User: The target is a YigZ family protein from Eubacteriales.

Target sequence: MSYKVLYQAGEDEIEEKKSRFIAHTLPVNSEDEAVAFLNKIKKEYWDARHNCYAYTIGRNNECTRCSDDGEPSGTAGRPILDVLLREEIHNCIVVVTRYFGGTLLGTGGLVRAYQAATQAGLAASSIIEKQFGKKLHLTTDYTGIGKLQYLIAQNQVFTLDTRYTDSVTIDLMVPEEKFADFCAQVTEATSGQAQMDSEDLEEFGIVNGEIIF

Starting minibinder: QDEDDIIDEILRSILRAIMDVFEDPEFQERLGPENPDRIARAQQRIRRRMRELRRMLLRLRRAQ

In silico complex, binder last:
């Protein structure tokens, strides 16, 4: 089962009735990392009255938190968190720093502005999907390689490396849900001649057609 | 240093108290139709003065 995570940090800014809303995002894997980033932003923007934030951490949102930091209750932190939850983005903190511009926005205006700032910061960020899979190491002779390459393409299995010696060795990443069926297809297609060795489950993502861990 | 962090905390506390006044709806109603521009300029001047004060306090602290 795949889930979205923040991969690369982003920054963007919006203006609403002359108020500045500056959004900063960061990938985080713990509350300590989220708090450290929040403290960094508060130090950088020490002269801003509001450094509002929300974060979501864990595949099942095991850790979530938000803060209004001097805005009226429920007008900043919750709107930021709602964007993260609605878009199902995990392992992310968003800090929105606001400089009051002199014109009051009202409760509804603040909610919309914090949501818009959050969306802008996320649009400037890199978000990827992560999933579980197993690395599979195949060794076969040259007569079986064409069938294996066909199966790899048909099952949307990912090739990590191919080595040519007196035999062919192919290192694959196979999504968890496809693993048993793919192995059965390899056995059938090669009449049991392909040597197969697998590793334990691990998380992976895909960026521009390449696997990351 | 601990003393630099205390200076920052004091200055941040003062700034928050002042800026909360500017965000008070009753205060805004009393200023009339040119309120937003006046508030923006006042905030800019206050932030400038606070930055100058911070620089001076940190310099004095480090000279000890």
């Amino acid at each position: 089962m795949s889930y979205k995570v923040l991969y690369q940090a982003g920054e963007d800014e919006i203006e609403e009735k002359k108020s500045r809303f500056i959004a900063h995002t960061l990938p985080v894997n713990s509350e300590d990392e989220a708090v450290a980033f929040l403290n960094k932003i508060k130090k950088e923007y020490w002269d801003a009255r509001h450094n509002c934030y929300a974060y979501t951490i864990g595949r099942n949102n095991e850790c979530t938190r938000c803060s209004d930091d001097g805005e009226p209750s429920g007008t900043a932190g919750r709107p930021i968190l709602d964007v993260l939850l609605r878009e199902e983005i995990h392992n992310c903190i968003v800090v929105v720093t606001r400089y009051f511009g002199g014109t009051l926005l009202g409760t509804g205006g603040l909610v919309r502005a914090y949501q818009a700032a959050t969306q802008a910061g996320l649009a400037a960020s890199s978000i990827i999907e992560k999933q579980f899979g197993k690395k599979l190491h195949l060794t076969t002779d040259y007569t079986g390689i064409g069938k294996l390459q066909y199966l790899i393409a048909q099952n949307q299995v990912f090739t990590l490396d191919t080595r040519y010696t007196d035999s062919v060795t192919i290192d694959l990443m196979v999504p968890e849900e496809k693993f048993a069926d793919f192995c059965a297809q390899v056995t059938e297609a090669t009449s049991g001649q392909a040597q197969m060795d697998s590793e334990d489950l691990e998380e992976f993502g895909i960026v521009n057609g390449e696997i990351i861990f | 240093q601990d003393e630099d962090d205390i200076i920052d905390e004091i200055l941040r506390s003062i700034l928050r108290a002042i800026m909360d006044v500017f965000e008070d709806p009753e205060f805004q109603e009393r200023l009339g139709p040119e309120n937003p521009d006046r508030i923006a300029r006042a905030q800019q001047r206050i932030r400038r003065r606070m930055r100058e004060l911070r620089r001076m306090l940190l310099r004095l602290r480090r000279a000890q």

Nothing here is measured in a lab: the structures are computed, and each effect is judged from the predicted interface.

The first round is R61A, in the binder's third helix. What does it do?

Advisor: Arg61 has no lasting contact with the target, and replacing it leaves predicted binding about the same. Ala61 makes no contact either, so this position appears to lie outside the interface. The starting design stays.

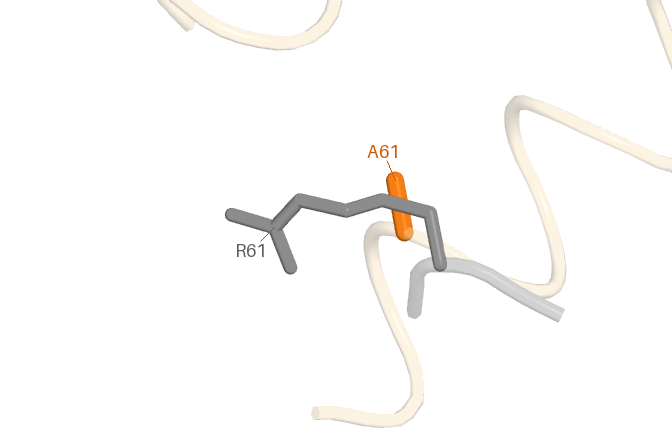
R61A, with the old side chain gray and the new one orange; target residues, blue in close-ups, are too distant to appear here. Each close-up shows one of several predicted models, with close polar atoms joined by dashes; the discussion ignores those that don't recur across predictions.

User: What about M19L, in the first helix?

Advisor: The binder's Met19 rests against target Arg49. The substitution is predicted to strengthen binding and is carried forward. Leu19 lies against the same arginine, while binder Arg16 is no longer near the like charge of target Lys42. Leucine is less flexible than methionine and may cover the hydrocarbon part of Arg49 with less loss of freedom.

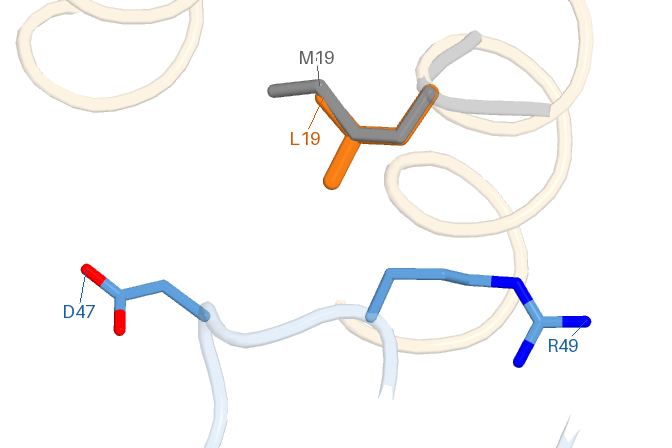
M19L beside target Asp47 and Arg49.

User: Starting from that design, how does E23A fare?

Advisor: Glu23, in the binder's first helix, forms a salt bridge with target Arg98, hydrogen-bonds to His50, and touches both His50 and Phe100, although the target's negative Glu71 is close. The alanine variant is predicted to bind far more weakly and is dropped. It has no reliable placement on the target, probably because a methyl group cannot replace those polar links.

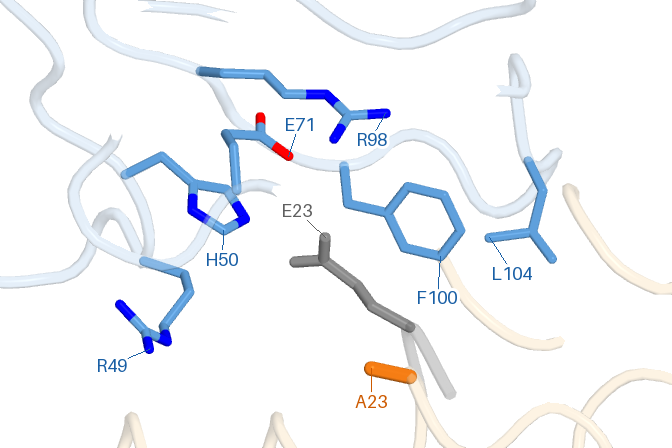
E23A, overlaid on the earlier design's pose, among target Arg49, His50, Glu71, Arg98, Phe100 and Leu104.

User: And its neighbour, with F22S?

Advisor: The binder's Phe22 only grazes target Phe100. Serine is predicted to weaken binding greatly, so phenylalanine stays. Ser22 has no stable target contact, and binder Glu23 loses its salt bridge to target Arg98 and its packing against His50. Binder Asp37 gains a backbone hydrogen bond to target Gly102, and binder Ala40 meets Phe100. The ring may support the binder's own structure and so position Glu23.

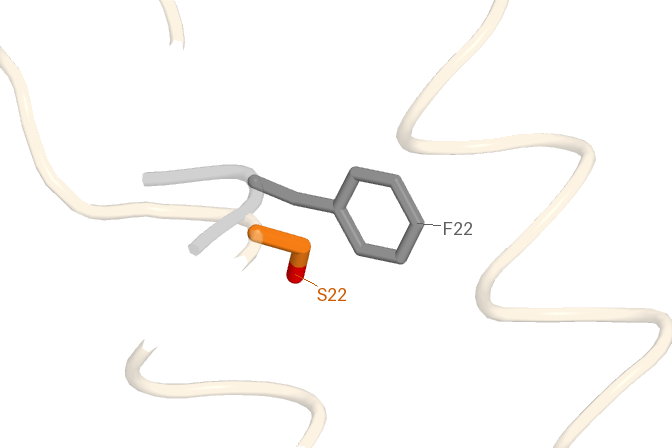
F22S, with no target residue near enough to show.

User: What happens with R16I, also in the first helix?

Advisor: Binder Arg16 forms a salt bridge with target Asp69 and leans on target Arg49, despite their shared charge. Predicted binding hardly changes, and the substitution is not kept. Ile16 still touches Arg49, while binder Arg12 approaches that residue and hydrogen-bonds to the backbones of target Trp46 and Ala48. These gains may offset the lost salt bridge.

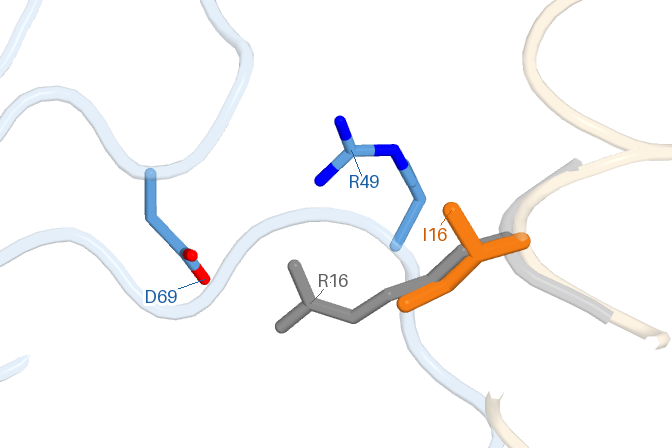
R16I with target Arg49 and Asp69.

User: Back at position 22, what does F22L do?

Advisor: It replaces the binder ring that lightly brushes target Phe100. This variant is predicted to bind much more weakly than the best design so far and is discarded. Its docking is too uncertain to read contacts from. Hydrophobicity alone seems insufficient here, perhaps because leucine cannot fill the space of the ring.

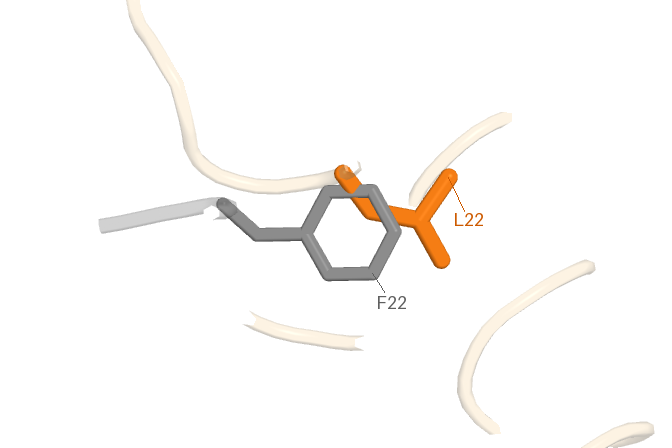
F22L, with no target residue within drawing distance.

User: How does L15F turn out?

Advisor: Leu15, in the binder's first helix, sits against target Asp47. Phenylalanine is predicted to weaken binding, so leucine is retained. Phe15 touches the same aspartate, and the contacts do not explain the loss. A larger, rigid ring may simply fit this spot less well.

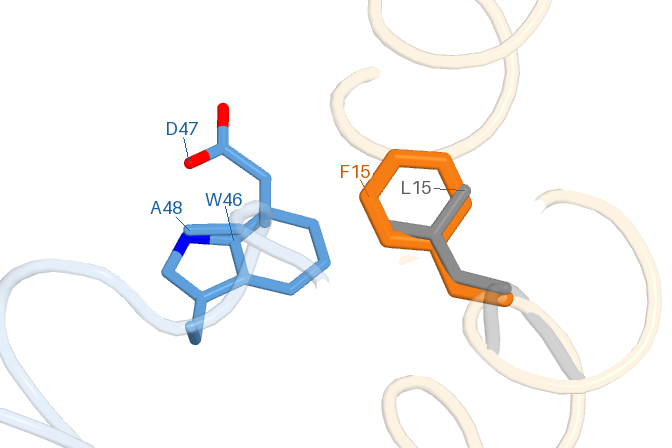
L15F next to target Trp46, Asp47 and Ala48.

User: What about F22I?

Advisor: Again the starting point is binder Phe22, with its marginal contact to target Phe100. Isoleucine is predicted to weaken binding sharply and is rejected. No dependable bound arrangement emerges. With serine, leucine and isoleucine all faring badly, the likely requirement is the size and flat shape of phenylalanine, acting mainly within the binder.

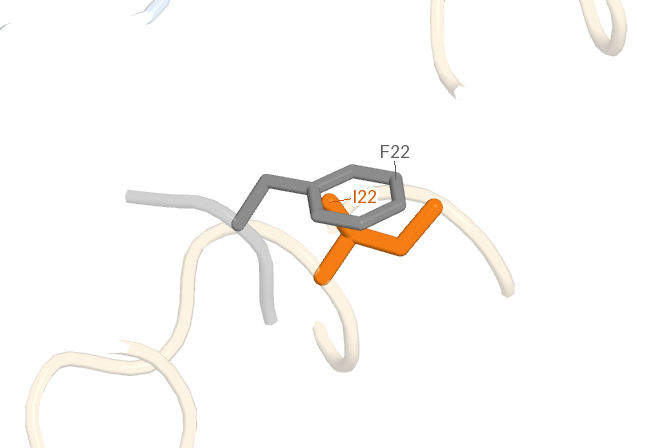
F22I, shown without target residues because none is close.

User: The next round is D5E, early in the first helix. What follows?

Advisor: In the best design so far, binder Asp5 makes a salt bridge with target Lys43. The variant is predicted to bind about as tightly, and Asp5 stays. Glu5 holds no regular contact with the target, which suggests that this outlying charge pair contributes little.

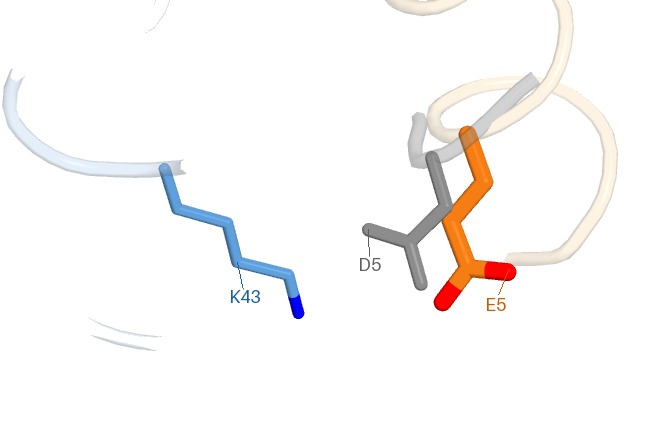
D5E near target Lys43.

User: And the same exchange further along that helix, D20E?

Advisor: Binder Asp20 lies against target Arg49 and forms a salt bridge with it. With glutamate, the design is predicted to bind more weakly, so it is set aside. Glu20 still touches Arg49, but the salt bridge passes to binder Glu23, and binder Leu19 loses its contact with the arginine. The extra methylene probably disturbs the geometry around Arg49, even though the charge is conserved.

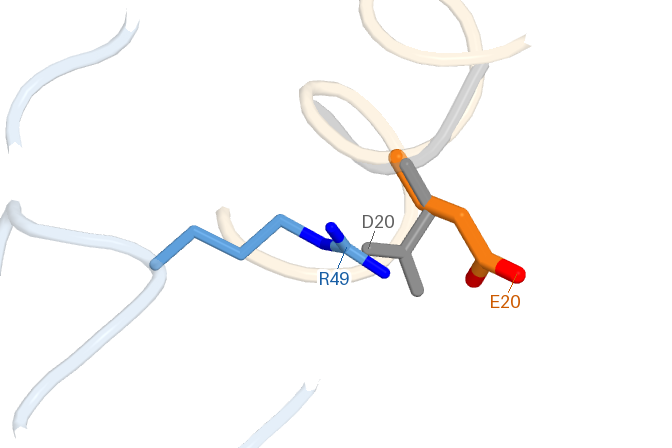
D20E alongside target Arg49.

User: What does Q1W do at the binder's N terminus?

Advisor: Gln1 sits in a loop and just skims target Lys43. Tryptophan makes no real difference to predicted binding and is not adopted. Trp1 finds no consistent partner, and a large hydrophobic group presumably offers little without a surface to cover.

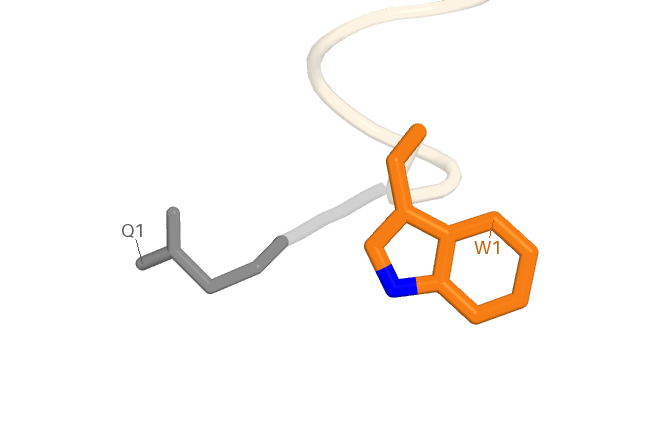
Q1W, with the old binder overlaid on the new pose and no target residue close enough to draw.

User: How about I6R?

Advisor: Ile6, in the binder's first helix, does not engage the target. Predicted binding stays level, and the design keeps isoleucine. Arg6 also lacks a target partner, so the added charge apparently has nothing to act on across the interface.

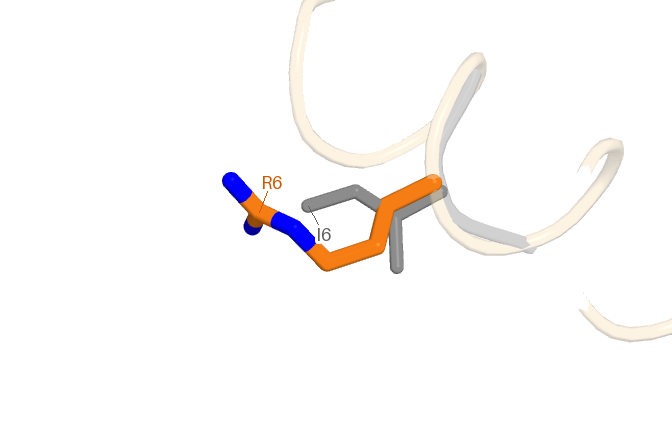
I6R, with no target residue in range.

User: What is the effect of E23V?

Advisor: This removes the binder glutamate that links to target His50 and Arg98 and touches Phe100. Valine is predicted to weaken binding severely and is not taken forward. Val23 contacts target Arg49 and Phe100 but makes neither polar link. Binder Asp20 also stops packing against Arg49, and binder Pro25 leaves target Leu104. Together with the alanine result, this suggests that nonpolar contact cannot stand in for the carboxylate.

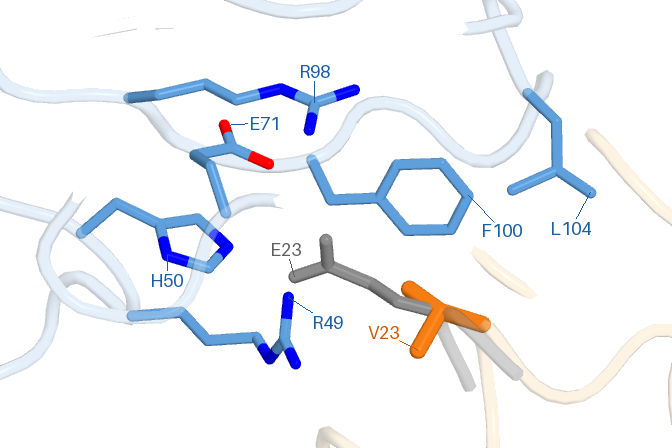
E23V among target Arg49, His50, Glu71, Arg98, Phe100 and Leu104.

User: And D8T, in the first helix?

Advisor: Binder Asp8 has only a glancing contact with target Lys43. The threonine variant is predicted to bind more tightly and becomes the best design so far. Thr8 settles against target Trp46, although binder Arg12 now sits near the like charge of target Lys42. An uncharged side chain with a methyl group probably suits the indole ring better than a carboxylate does.

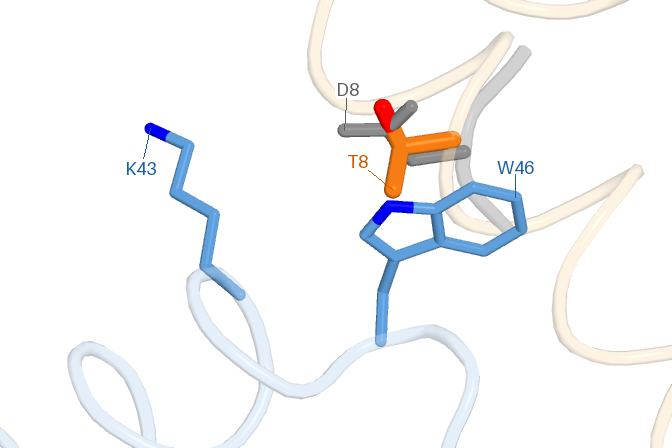
D8T with target Lys43 and Trp46.

User: With Leu19 and Thr8 in place, what does P36N do?

Advisor: Pro36, in the binder's third helix, rests on Gly102 in a target loop. Asparagine is predicted to weaken binding by a large margin, so proline remains. The variant cannot be placed on the target with confidence. Glycine leaves the loop's backbone open to close packing, and a small polar side chain may be a poor cover for it.

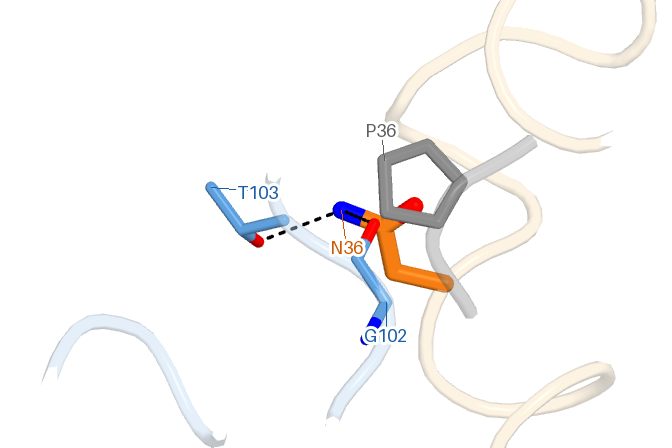
P36N beside target Gly102 and Thr103.

User: How does R16M compare with the best design so far?

Advisor: Binder Arg16 now hydrogen-bonds to the backbone of target Arg49, besides touching that residue and pairing with target Asp69. Predicted binding is essentially unchanged, so Arg16 stays. Met16 lies along target Asp47, Ala48 and Arg49. Binder Arg12 gains a hydrogen bond to the backbone of target Trp46, while binder Met50 loses contact with that tryptophan. As with isoleucine, packing and help from Arg12 may balance the lost polar links.

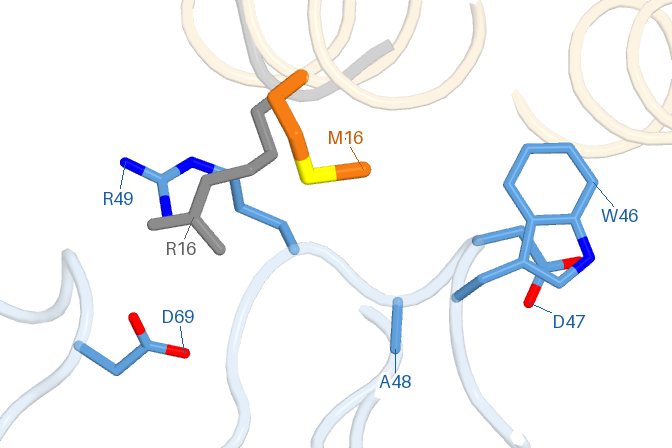
R16M with target Trp46, Asp47, Ala48, Arg49 and Asp69.

User: What about Q43N, in the third helix?

Advisor: Binder Gln43 hydrogen-bonds to the backbone of target Phe100. The shorter amide is predicted to bind about equally well and is not carried forward. Asn43 scarcely reaches Phe100, and binder Pro36 loses contact with target Gly102. Binder Arg47 trades its hydrogen bond to the backbone of target Asp47 for a salt bridge with that residue, which may compensate.

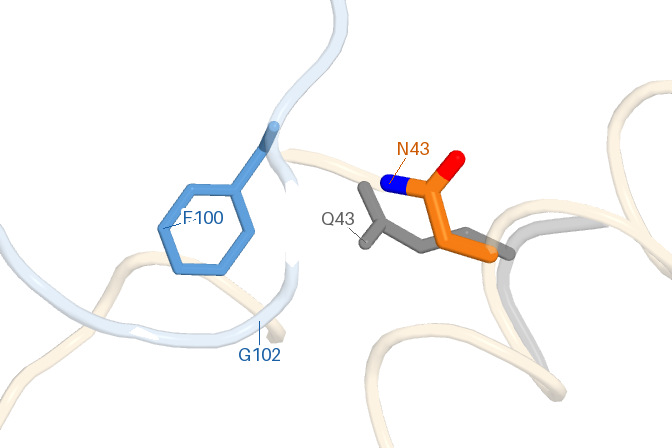
Q43N near target Phe100 and Gly102.

User: What happens with P36F?

Advisor: It replaces the binder proline that sits on target Gly102. Predicted binding holds steady, and the design keeps Pro36. Phe36 preserves the Gly102 contact and also reaches target Leu104. Proline's special backbone geometry therefore seems unnecessary, and the contrast with asparagine points to a preference for nonpolar surface.

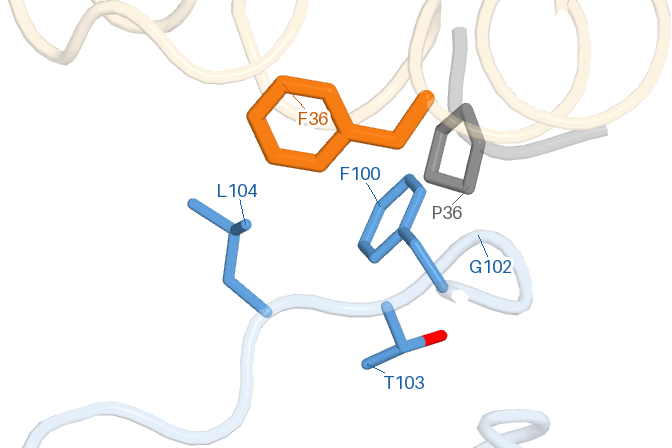
P36F against target Phe100, Gly102, Thr103 and Leu104.

User: Which design is best overall, and what does this target want from a binder?

Advisor: The best design carries M19L and D8T. It is predicted to bind more tightly than the starting design, and its interface is modelled with confidence.

Final sequence: QDEDDIITEILRSILRAILDVFEDPEFQERLGPENPDRIARAQQRIRRRMRELRRMLLRLRRAQ

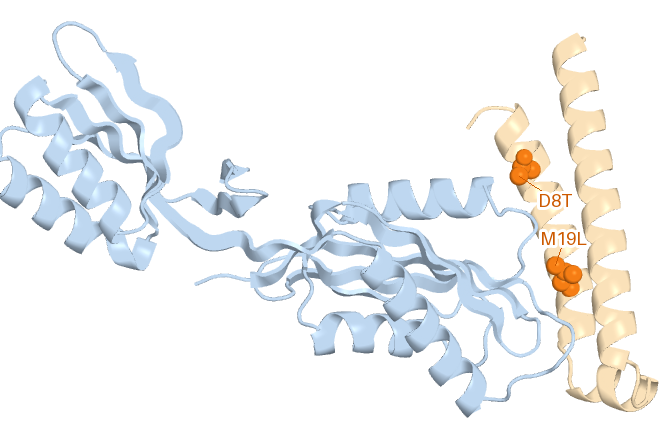
The final complex, with the target pale blue, the binder pale orange, and the changed side chains, Thr8 and Leu19, as orange spheres.

The predictions favor glutamate at binder position 23, facing target His50 and Arg98, with phenylalanine beside it at 22, probably as structural support. Around target Arg49, they favor aspartate at binder position 20 for the salt bridge and leucine at 19 for packing. Threonine is preferred to aspartate at binder position 8, beside target Trp46, and leucine to phenylalanine at 15, against target Asp47. At binder position 36, either proline or phenylalanine suits the target's Gly102 loop.

The binder's third helix also meets target Trp46 and Asp47 through Arg47, Met50, Arg51 and Arg54, but no round tests those residues. Binder positions 1, 5, 6 and 61 tolerate the substitutions tried, as do 16 and 43 within the interface.

The changes to avoid, on these predictions, are small nonpolar residues at 23, smaller nonaromatic ones at 22, asparagine at 36, a bulky ring at 15 and a longer acid at 20. Keeping a residue's charge or hydrophobicity does not ensure that predicted binding survives, because length and shape also appear to matter, even where a side chain hardly meets the target.